The starting design is a 73-residue minibinder, two helices joined by a loop, set against ribosome-binding factor A from Thermotogae.

Target sequence: MAQYRREMLESEMKKLITQGFSQLKDPRLKDKFIDINMVRLSKDKSYLDVYVSSLDEDIDTIINILNNAKGMFRTLIAKNIKMFKVPEVRFHKDEGIEASIRINKLIEKIEKNEEGK

Starting binder: SRRERLLRALAYYKEKFEAFEQAKAELKRNRKSKANRKVYYEKREELLEAYNELIEELEEVEEEIEEEEEENQ

Folding the sequences together gives this model.
């Protein structure tokens, strides 16, 4: 049950973040292809991690501009989704690295527990 | 086994990640191609599904290990 609620919140937040791109007036973003790969709400709901792709610009510049506007995105979420805790929004370029690190650590822990029997 | 499930989910995610990166490269070469844009979004959705399955497996295994550690205290 908690998984479905988190997925529904993530889906709504993804839509709001996407809509928020049109509110950004930074000229460096004009005519840029900015696409959200996925969003992830942390377990304690302190953070919303947003993973972004672009075709035609240094993605690091885009990520920096988006992170400088995180307050606007947080406000958009707060106005449109009823939550006990409104997350801080963080923009990133690559979700696979973090996931791989978590999985490798978990596999190491599993192998340790099996050896220590 | 939990290890095998995690590794299978990770391999599947990596497969979808490579397909998405390929679709992104093709769209970059012809940005106005509607066909390439359709494939880009299709591969992005497949990648999202694979990521969600990976995270579900990861969180399930984390929970199982936490329960085992609590039972052993």

Every structure here is computed, and every verdict on binding comes from a prediction, not a measurement.

At one end, the binder's Leu6, Leu7 and Leu10 (first helix) and Leu54, Leu58, Val61 and Ile65 (second helix) cover a hydrophobic stripe on a target helix, made of Ile103, Leu106, Ile107 and Ile110. In the middle, binder Tyr40, Arg44 and Tyr51 lie along the target strand from Asp35 to Arg40. Near the binder's loop, its Lys24, Leu27, Lys28 and Arg31 gather around target Leu55.

What happens when the second helix takes E56N and E59R? The modelled interaction gets much weaker, with no reliable placement of the binder. Binder Glu56 sits near the like-charged target Glu7, while binder Glu59 forms a salt bridge with target Arg6. Asparagine should ease the first repulsion, but arginine at 59 would turn an attraction into a repulsion, making it the likelier culprit.

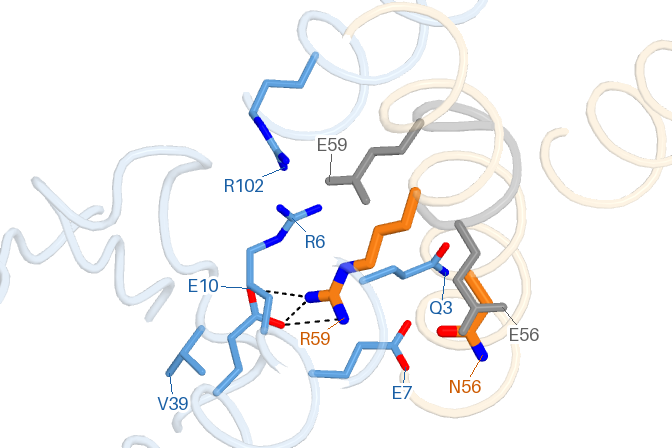
E56N and E59R near target Arg6 and Glu7, with old side chains gray, new ones orange and target residues blue. Dashes in these pictures mark polar contacts in a single prediction; the description keeps to bonds found in a majority of the models.

How does L58D with E59N fare? It is heavily disfavored by the calculation, and its position on the target is uncertain. In the baseline, the best design so far, Leu58 rests against target Arg102 and Ile103. Aspartate is costly to strip of water beside a hydrophobic group, and asparagine at 59 has no charge to offer target Arg6, so both changes may hurt.

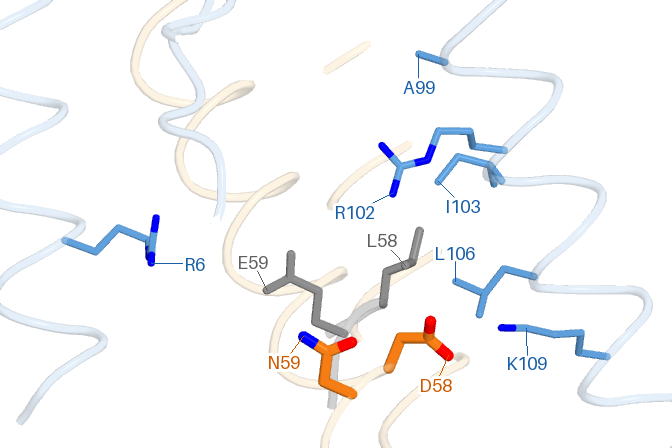
L58D and E59N beside target Arg6, Arg102 and Ile103.

And Y13H with I65L? This variant underperforms in silico, again without a dependable pose. Binder Tyr13, on the first helix, only grazes target Gly96, whereas binder Ile65 nestles among target Leu106, Lys109 and Ile110. Leucine branches differently and may fit that site less well, but there are no trustworthy new contacts to confirm it.

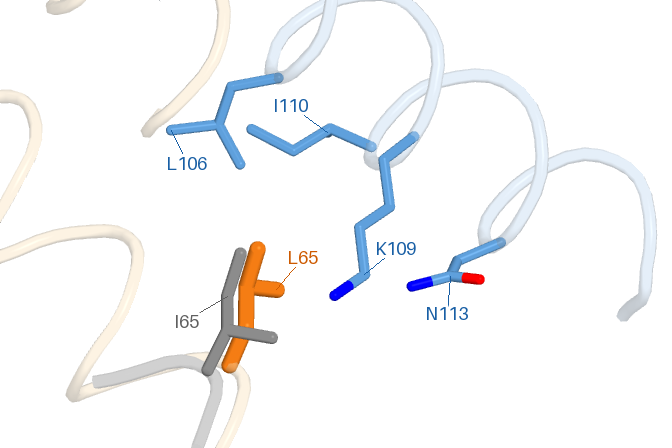
I65L with target Leu106, Lys109 and Ile110.

What about K28R and R37L, on either side of the binder's loop? The modelled interaction gets stronger. Where binder Lys28 leans on target Leu55, arginine hydrogen-bonds to that residue's backbone, a job well suited to its long reach and multiple donors. At binder position 37, arginine brushes target Phe33 and leucine finds no lasting partner. The new bond is a plausible source of the gain, though untested alone, and both changes enter the baseline.

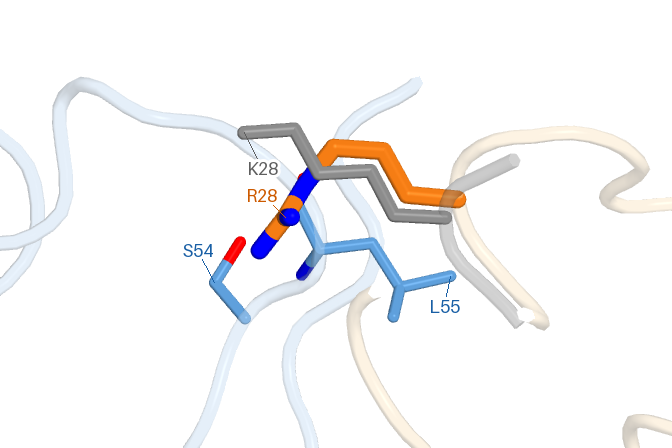
K28R beside target Ser54 and Leu55.

Where do L6F and Y41K lead? They are predicted to be damaging. Binder Leu6 touches target Leu106, and phenylalanine adds target Ile103 and Ile110. But binder Arg3 and Leu7 lose target Ile107, and that arginine's salt bridge to target Glu111 breaks, suggesting that the ring displaces its neighbors. On the binder's second helix, Lys41 gives up the tyrosine's faint contact with target Phe33 and Asp35.

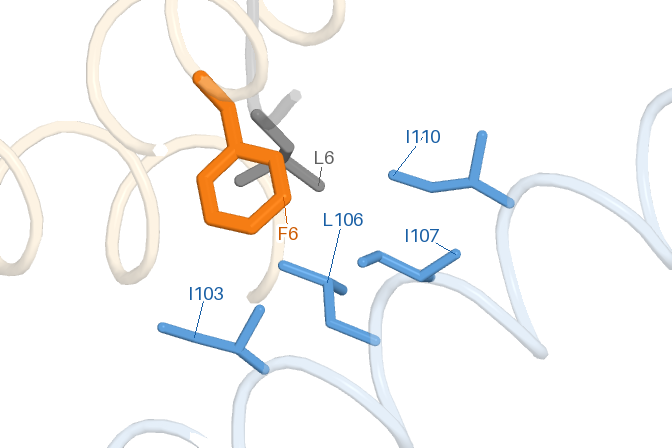
L6F near target Ile103, Leu106, Ile107 and Ile110, with the old binder laid onto the new pose.

Suppose we make V61L and I65W? The calculation disfavors the pair. Binder Val61 sits on target Leu106, but leucine merely skims target Ile110. Tryptophan at 65 keeps target Leu106 and Lys109 while losing Ile110. Binder Arg3 and Leu6 also slip from their hydrophobic partners, so the added bulk probably disturbs how both helices seat.

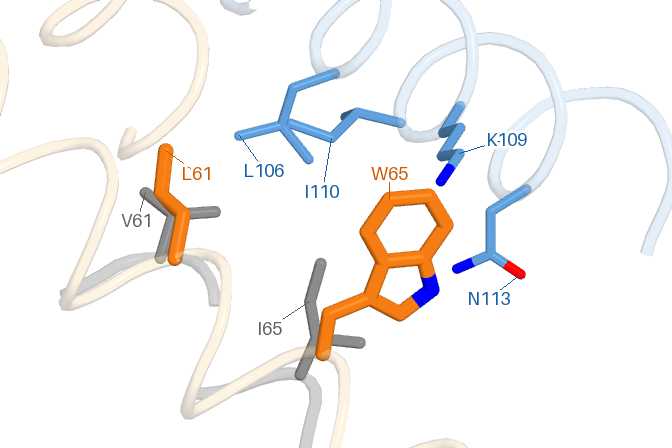
V61L and I65W with target Leu106, Lys109 and Ile110, the old binder superposed on the new pose.

What do L7D and E69F do? The modelled interaction weakens. Binder Leu7 covers target Ile107, which aspartate hardly reaches. Binder Glu69, late in the second helix, pairs with target Lys109, whereas phenylalanine holds nothing steadily. Each side chain seems mismatched to its surroundings, and a new hydrogen bond from binder Glu68 to target Asn113 does not make up the difference.

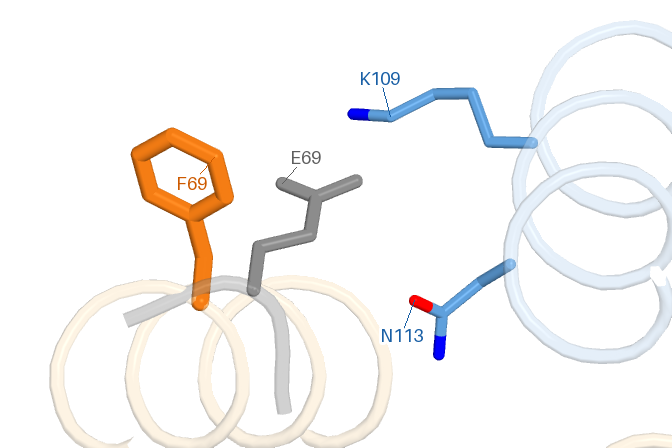
E69F near target Lys109 and Asn113.

How about L6V with E62Y? The variant underperforms the baseline in silico. Valine at 6 loses target Leu106 and only brushes Ile110. Tyrosine at 62 keeps target Leu106 and adds Lys109, but forfeits the glutamate's salt bridge with target Arg102. Despite new contacts elsewhere, binder Arg3, Leu7 and Leu10 let go of target Ile107 or Ile103, hinting that the first helix has shifted off the stripe.

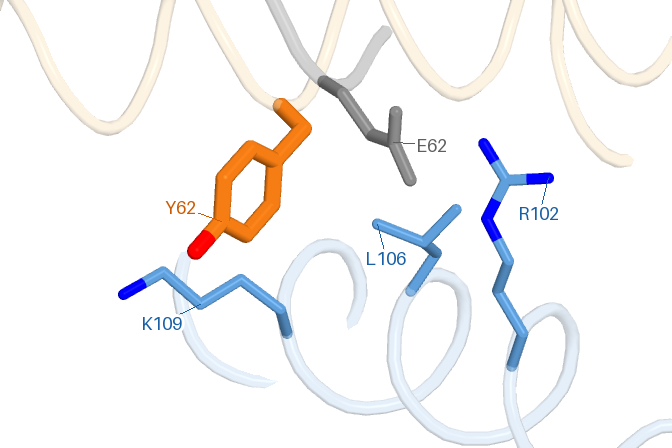
E62Y with target Arg102, Leu106 and Lys109.

What follows from Y41F and L58T? They are predicted to be tolerated, with no clear gain, so the baseline stays. Binder position 41 remains marginal, with phenylalanine just reaching target Asp35. Threonine at 58 preserves the leucine's contacts with target Arg102 and Ile103, perhaps because it is uncharged and offers a methyl group, unlike the earlier aspartate.

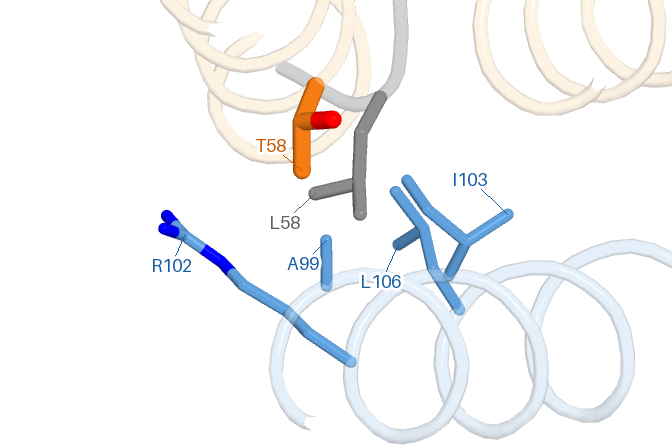
L58T beside target Arg102 and Ile103.

Now, what of F17Y and I55D? This variant outperforms the baseline in silico. On the binder's first helix, Phe17 lies against target Asp94, and tyrosine moves along that loop to Glu95 and Gly96. On the second, Ile55 scarcely meets target Arg102, but aspartate forms salt bridges with both it and target Arg6. Binder Glu62 loses its own bridge to that Arg102. An acid between arginines is an appealing explanation, though the tyrosine may contribute, and both changes are kept.

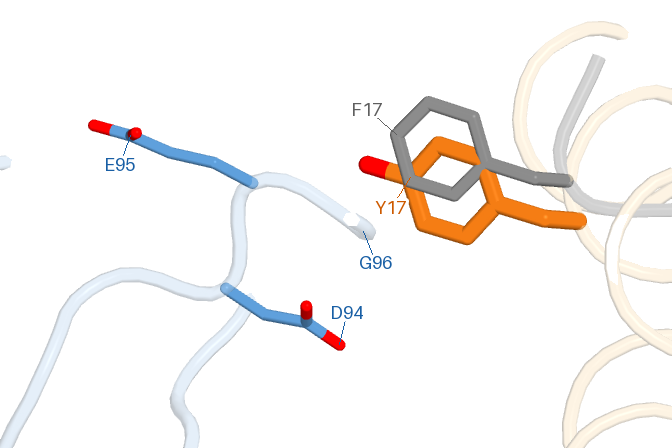
F17Y against target Asp94, Glu95 and Gly96.

What does the calculation make of L6W and L58E? It strongly disfavors them. Tryptophan at 6 adds target Ile110 to the leucine's contacts, but binder Leu7 loses target Ile107 and binder Arg3 loses target Glu111, much as with phenylalanine. Glutamate at 58 gains a salt bridge to target Arg102 yet abandons Ile103. The bridge apparently cannot pay for the disturbed hydrophobic packing.

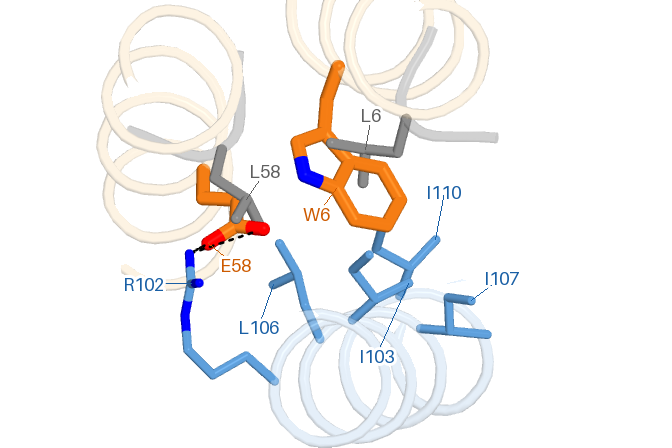
L6W and L58E among target Arg102, Ile103, Leu106 and Ile110.

What if we introduce E62T and I65G? The modelled interaction becomes far weaker. In this baseline, binder Glu62 bridges to target Lys43 and touches Leu106, while binder Ile65 meets target Ile110. Neither replacement keeps a stable contact, and binder Leu6 leaves target Ile103 and Leu106 for Ile107. Glycine removes the side chain altogether and may also loosen the helix.

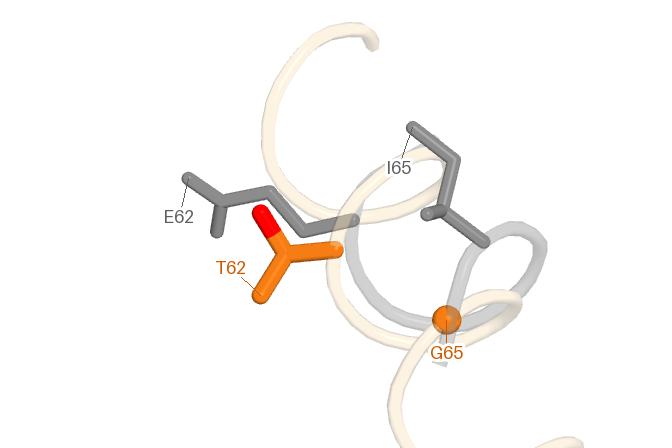
E62T and I65G, with the old binder laid onto the new pose and no target residue close enough to draw.

How do L47Y and E56R, both on the second helix, turn out? They are predicted to be advantageous. Binder Leu47 has no consistent partner, but tyrosine reaches target Met38 and Asp94, hydrogen-bonding to the latter. Arginine at 56 replaces the repulsion from target Glu7 with a salt bridge. Binder Tyr17 and Arg28 also gain bonds to the target backbone, although a few other contacts lapse. Either change could account for the gain, and both are carried forward.

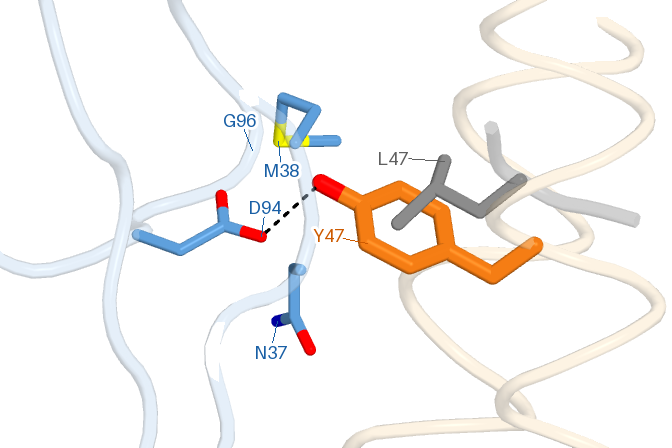
L47Y near target Met38 and Asp94.

And L10F with E63D? The modelled interaction is essentially unchanged, and neither is adopted. Phenylalanine at binder position 10 meets target Ser100 and Ile103 just as leucine does, so there appears to be room for a ring. Position 63, on the binder's second helix, makes no steady contact with either acid.

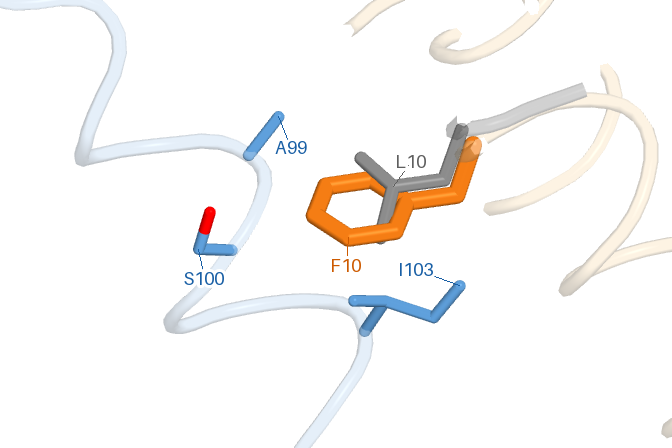
L10F beside target Ser100 and Ile103.

What happens with E59D and E63D? The variant performs on a par with the baseline in silico and is set aside. Aspartate at 59 gives up the glutamate's contact with target Gln3, keeps the bridge to target Arg6 and adds one to Arg102. Binder Asp63 now pairs with target Lys43. The extra bridges bring no evident benefit, perhaps because exposed charges are already well solvated.

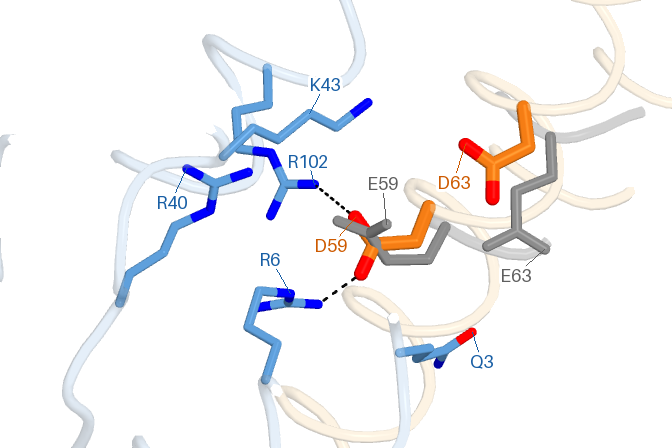
E59D and E63D with target Arg6, Lys43 and Arg102.

What comes of K24E and E66D? They are predicted to be severely damaging, and no convincing pose emerges. In the baseline, Lys24 lies against target Leu55 and Glu66 bridges to target Lys43. Glutamate at 24 would bring negative charge near target Asp35, and the shorter acid at 66 might miss its partner, but both ideas are conjecture.

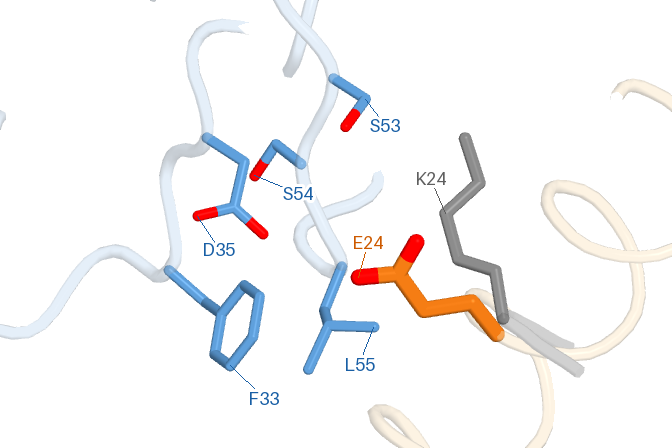
K24E near target Asp35 and Leu55, with the variant laid onto the earlier design's pose.

Where do R44P and E63D leave us? The modelled interaction gets weaker. Binder Arg44, despite nearby target Lys14, forms a salt bridge with target Asp35 and hydrogen-bonds to Asn37 and the backbone of Ile36. Proline keeps none of this and tends to kink helices. Binder Asp63 again reaches target Lys43, and since it has appeared in two neutral variants, proline is the probable cause.

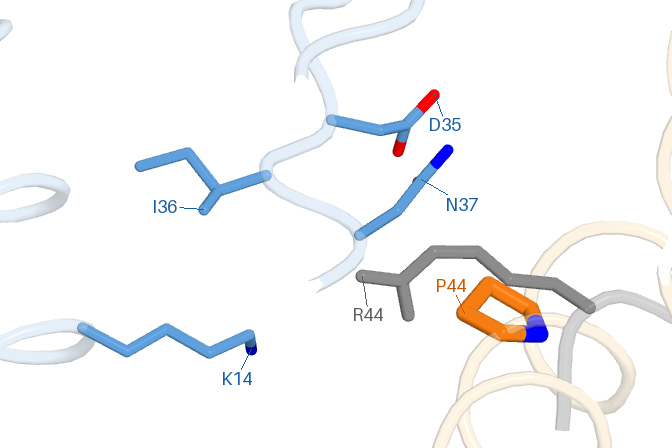
R44P opposite target Asp35, Ile36 and Asn37.

What about Y17S and Y47R? The pair is disfavored by the calculation. Serine at 17 loses the tyrosine's contact with target Glu95 and Gly96, including the backbone hydrogen bond. Arginine at 47 forms a salt bridge with target Asp94 but no longer covers Met38. Binder Arg28 loosens its hold as well. Aromatic surface seems to serve this region better than a small polar group and a charge.

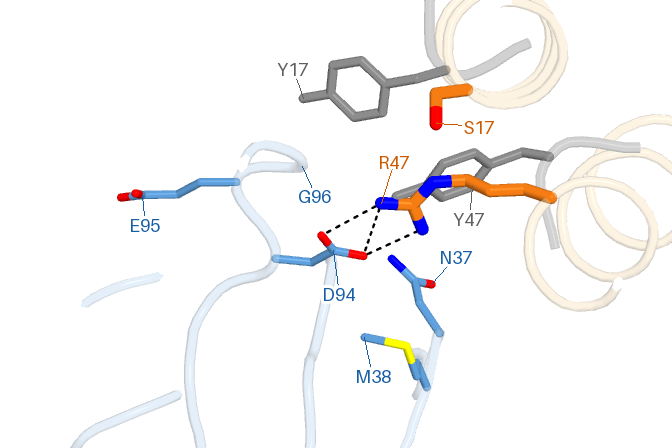
Y17S and Y47R with target Met38, Asp94, Glu95 and Gly96.

How does L10T with F20Y compare? It is predicted to be tolerated, without displacing the baseline. Threonine at 10 retains target Ile103 but loses Ser100. On the same binder helix, Phe20 only skims target Asn37 and Ser53, whereas tyrosine hydrogen-bonds to both. A gain and a loss may cancel, or both may be small.

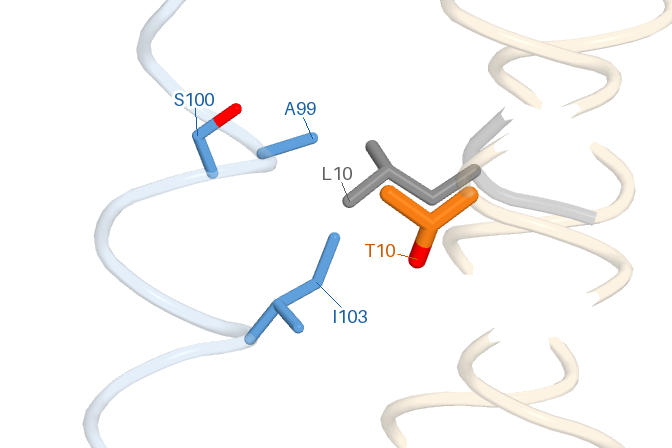
L10T beside target Ser100 and Ile103.

The best design overall carries F17Y, K28R, R37L, L47Y, I55D and E56R. It far outperforms the start in silico, and its interface is predicted with confidence.

Final binder: SRRERLLRALAYYKEKYEAFEQAKAELRRNRKSKANLKVYYEKREEYLEAYNELDRELEEVEEEIEEEEEENQ

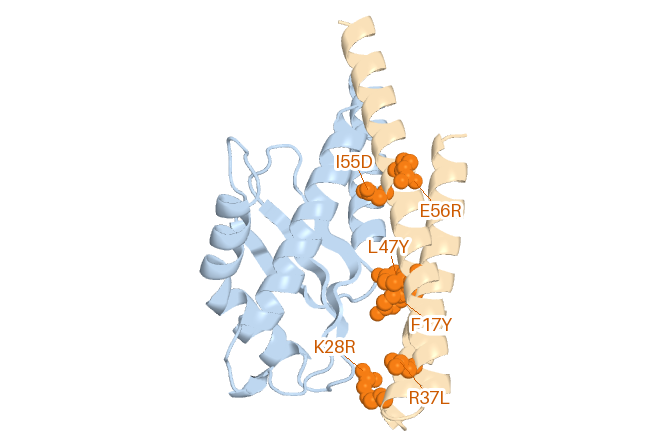
The whole final complex, with the target pale blue, the binder pale orange and side chains that differ from the start as orange spheres.

So what does this target want? Because the changes come in pairs, individual preferences remain inferences. Over the hydrophobic stripe of target Ile103, Leu106 and Ile110, the predictions favor moderate aliphatic side chains: binder Leu6, Leu58, Val61 and Ile65. Position 10 is more forgiving, and 58 accepts threonine.

Beside the stripe, they favor matched charges: acids at binder 55 and 59 for target Arg6 and its neighboring arginines, arginine at 56 for target Glu7, and glutamate retained at 66 for target Lys43. Along the target's strands and loops, they favor long side chains that both pack and hydrogen-bond: binder Tyr17 and Tyr47 at the Asp94 to Gly96 loop, Arg44 at Asp35, and Arg28, with Lys24 alongside, at Leu55.

The modelled results argue against rings at binder position 6, acids at 7, 24 or 58, loss of the acid at 59, proline at 44, and replacing Ile65. Above all, they discourage buying a new contact at the price of packing already in place.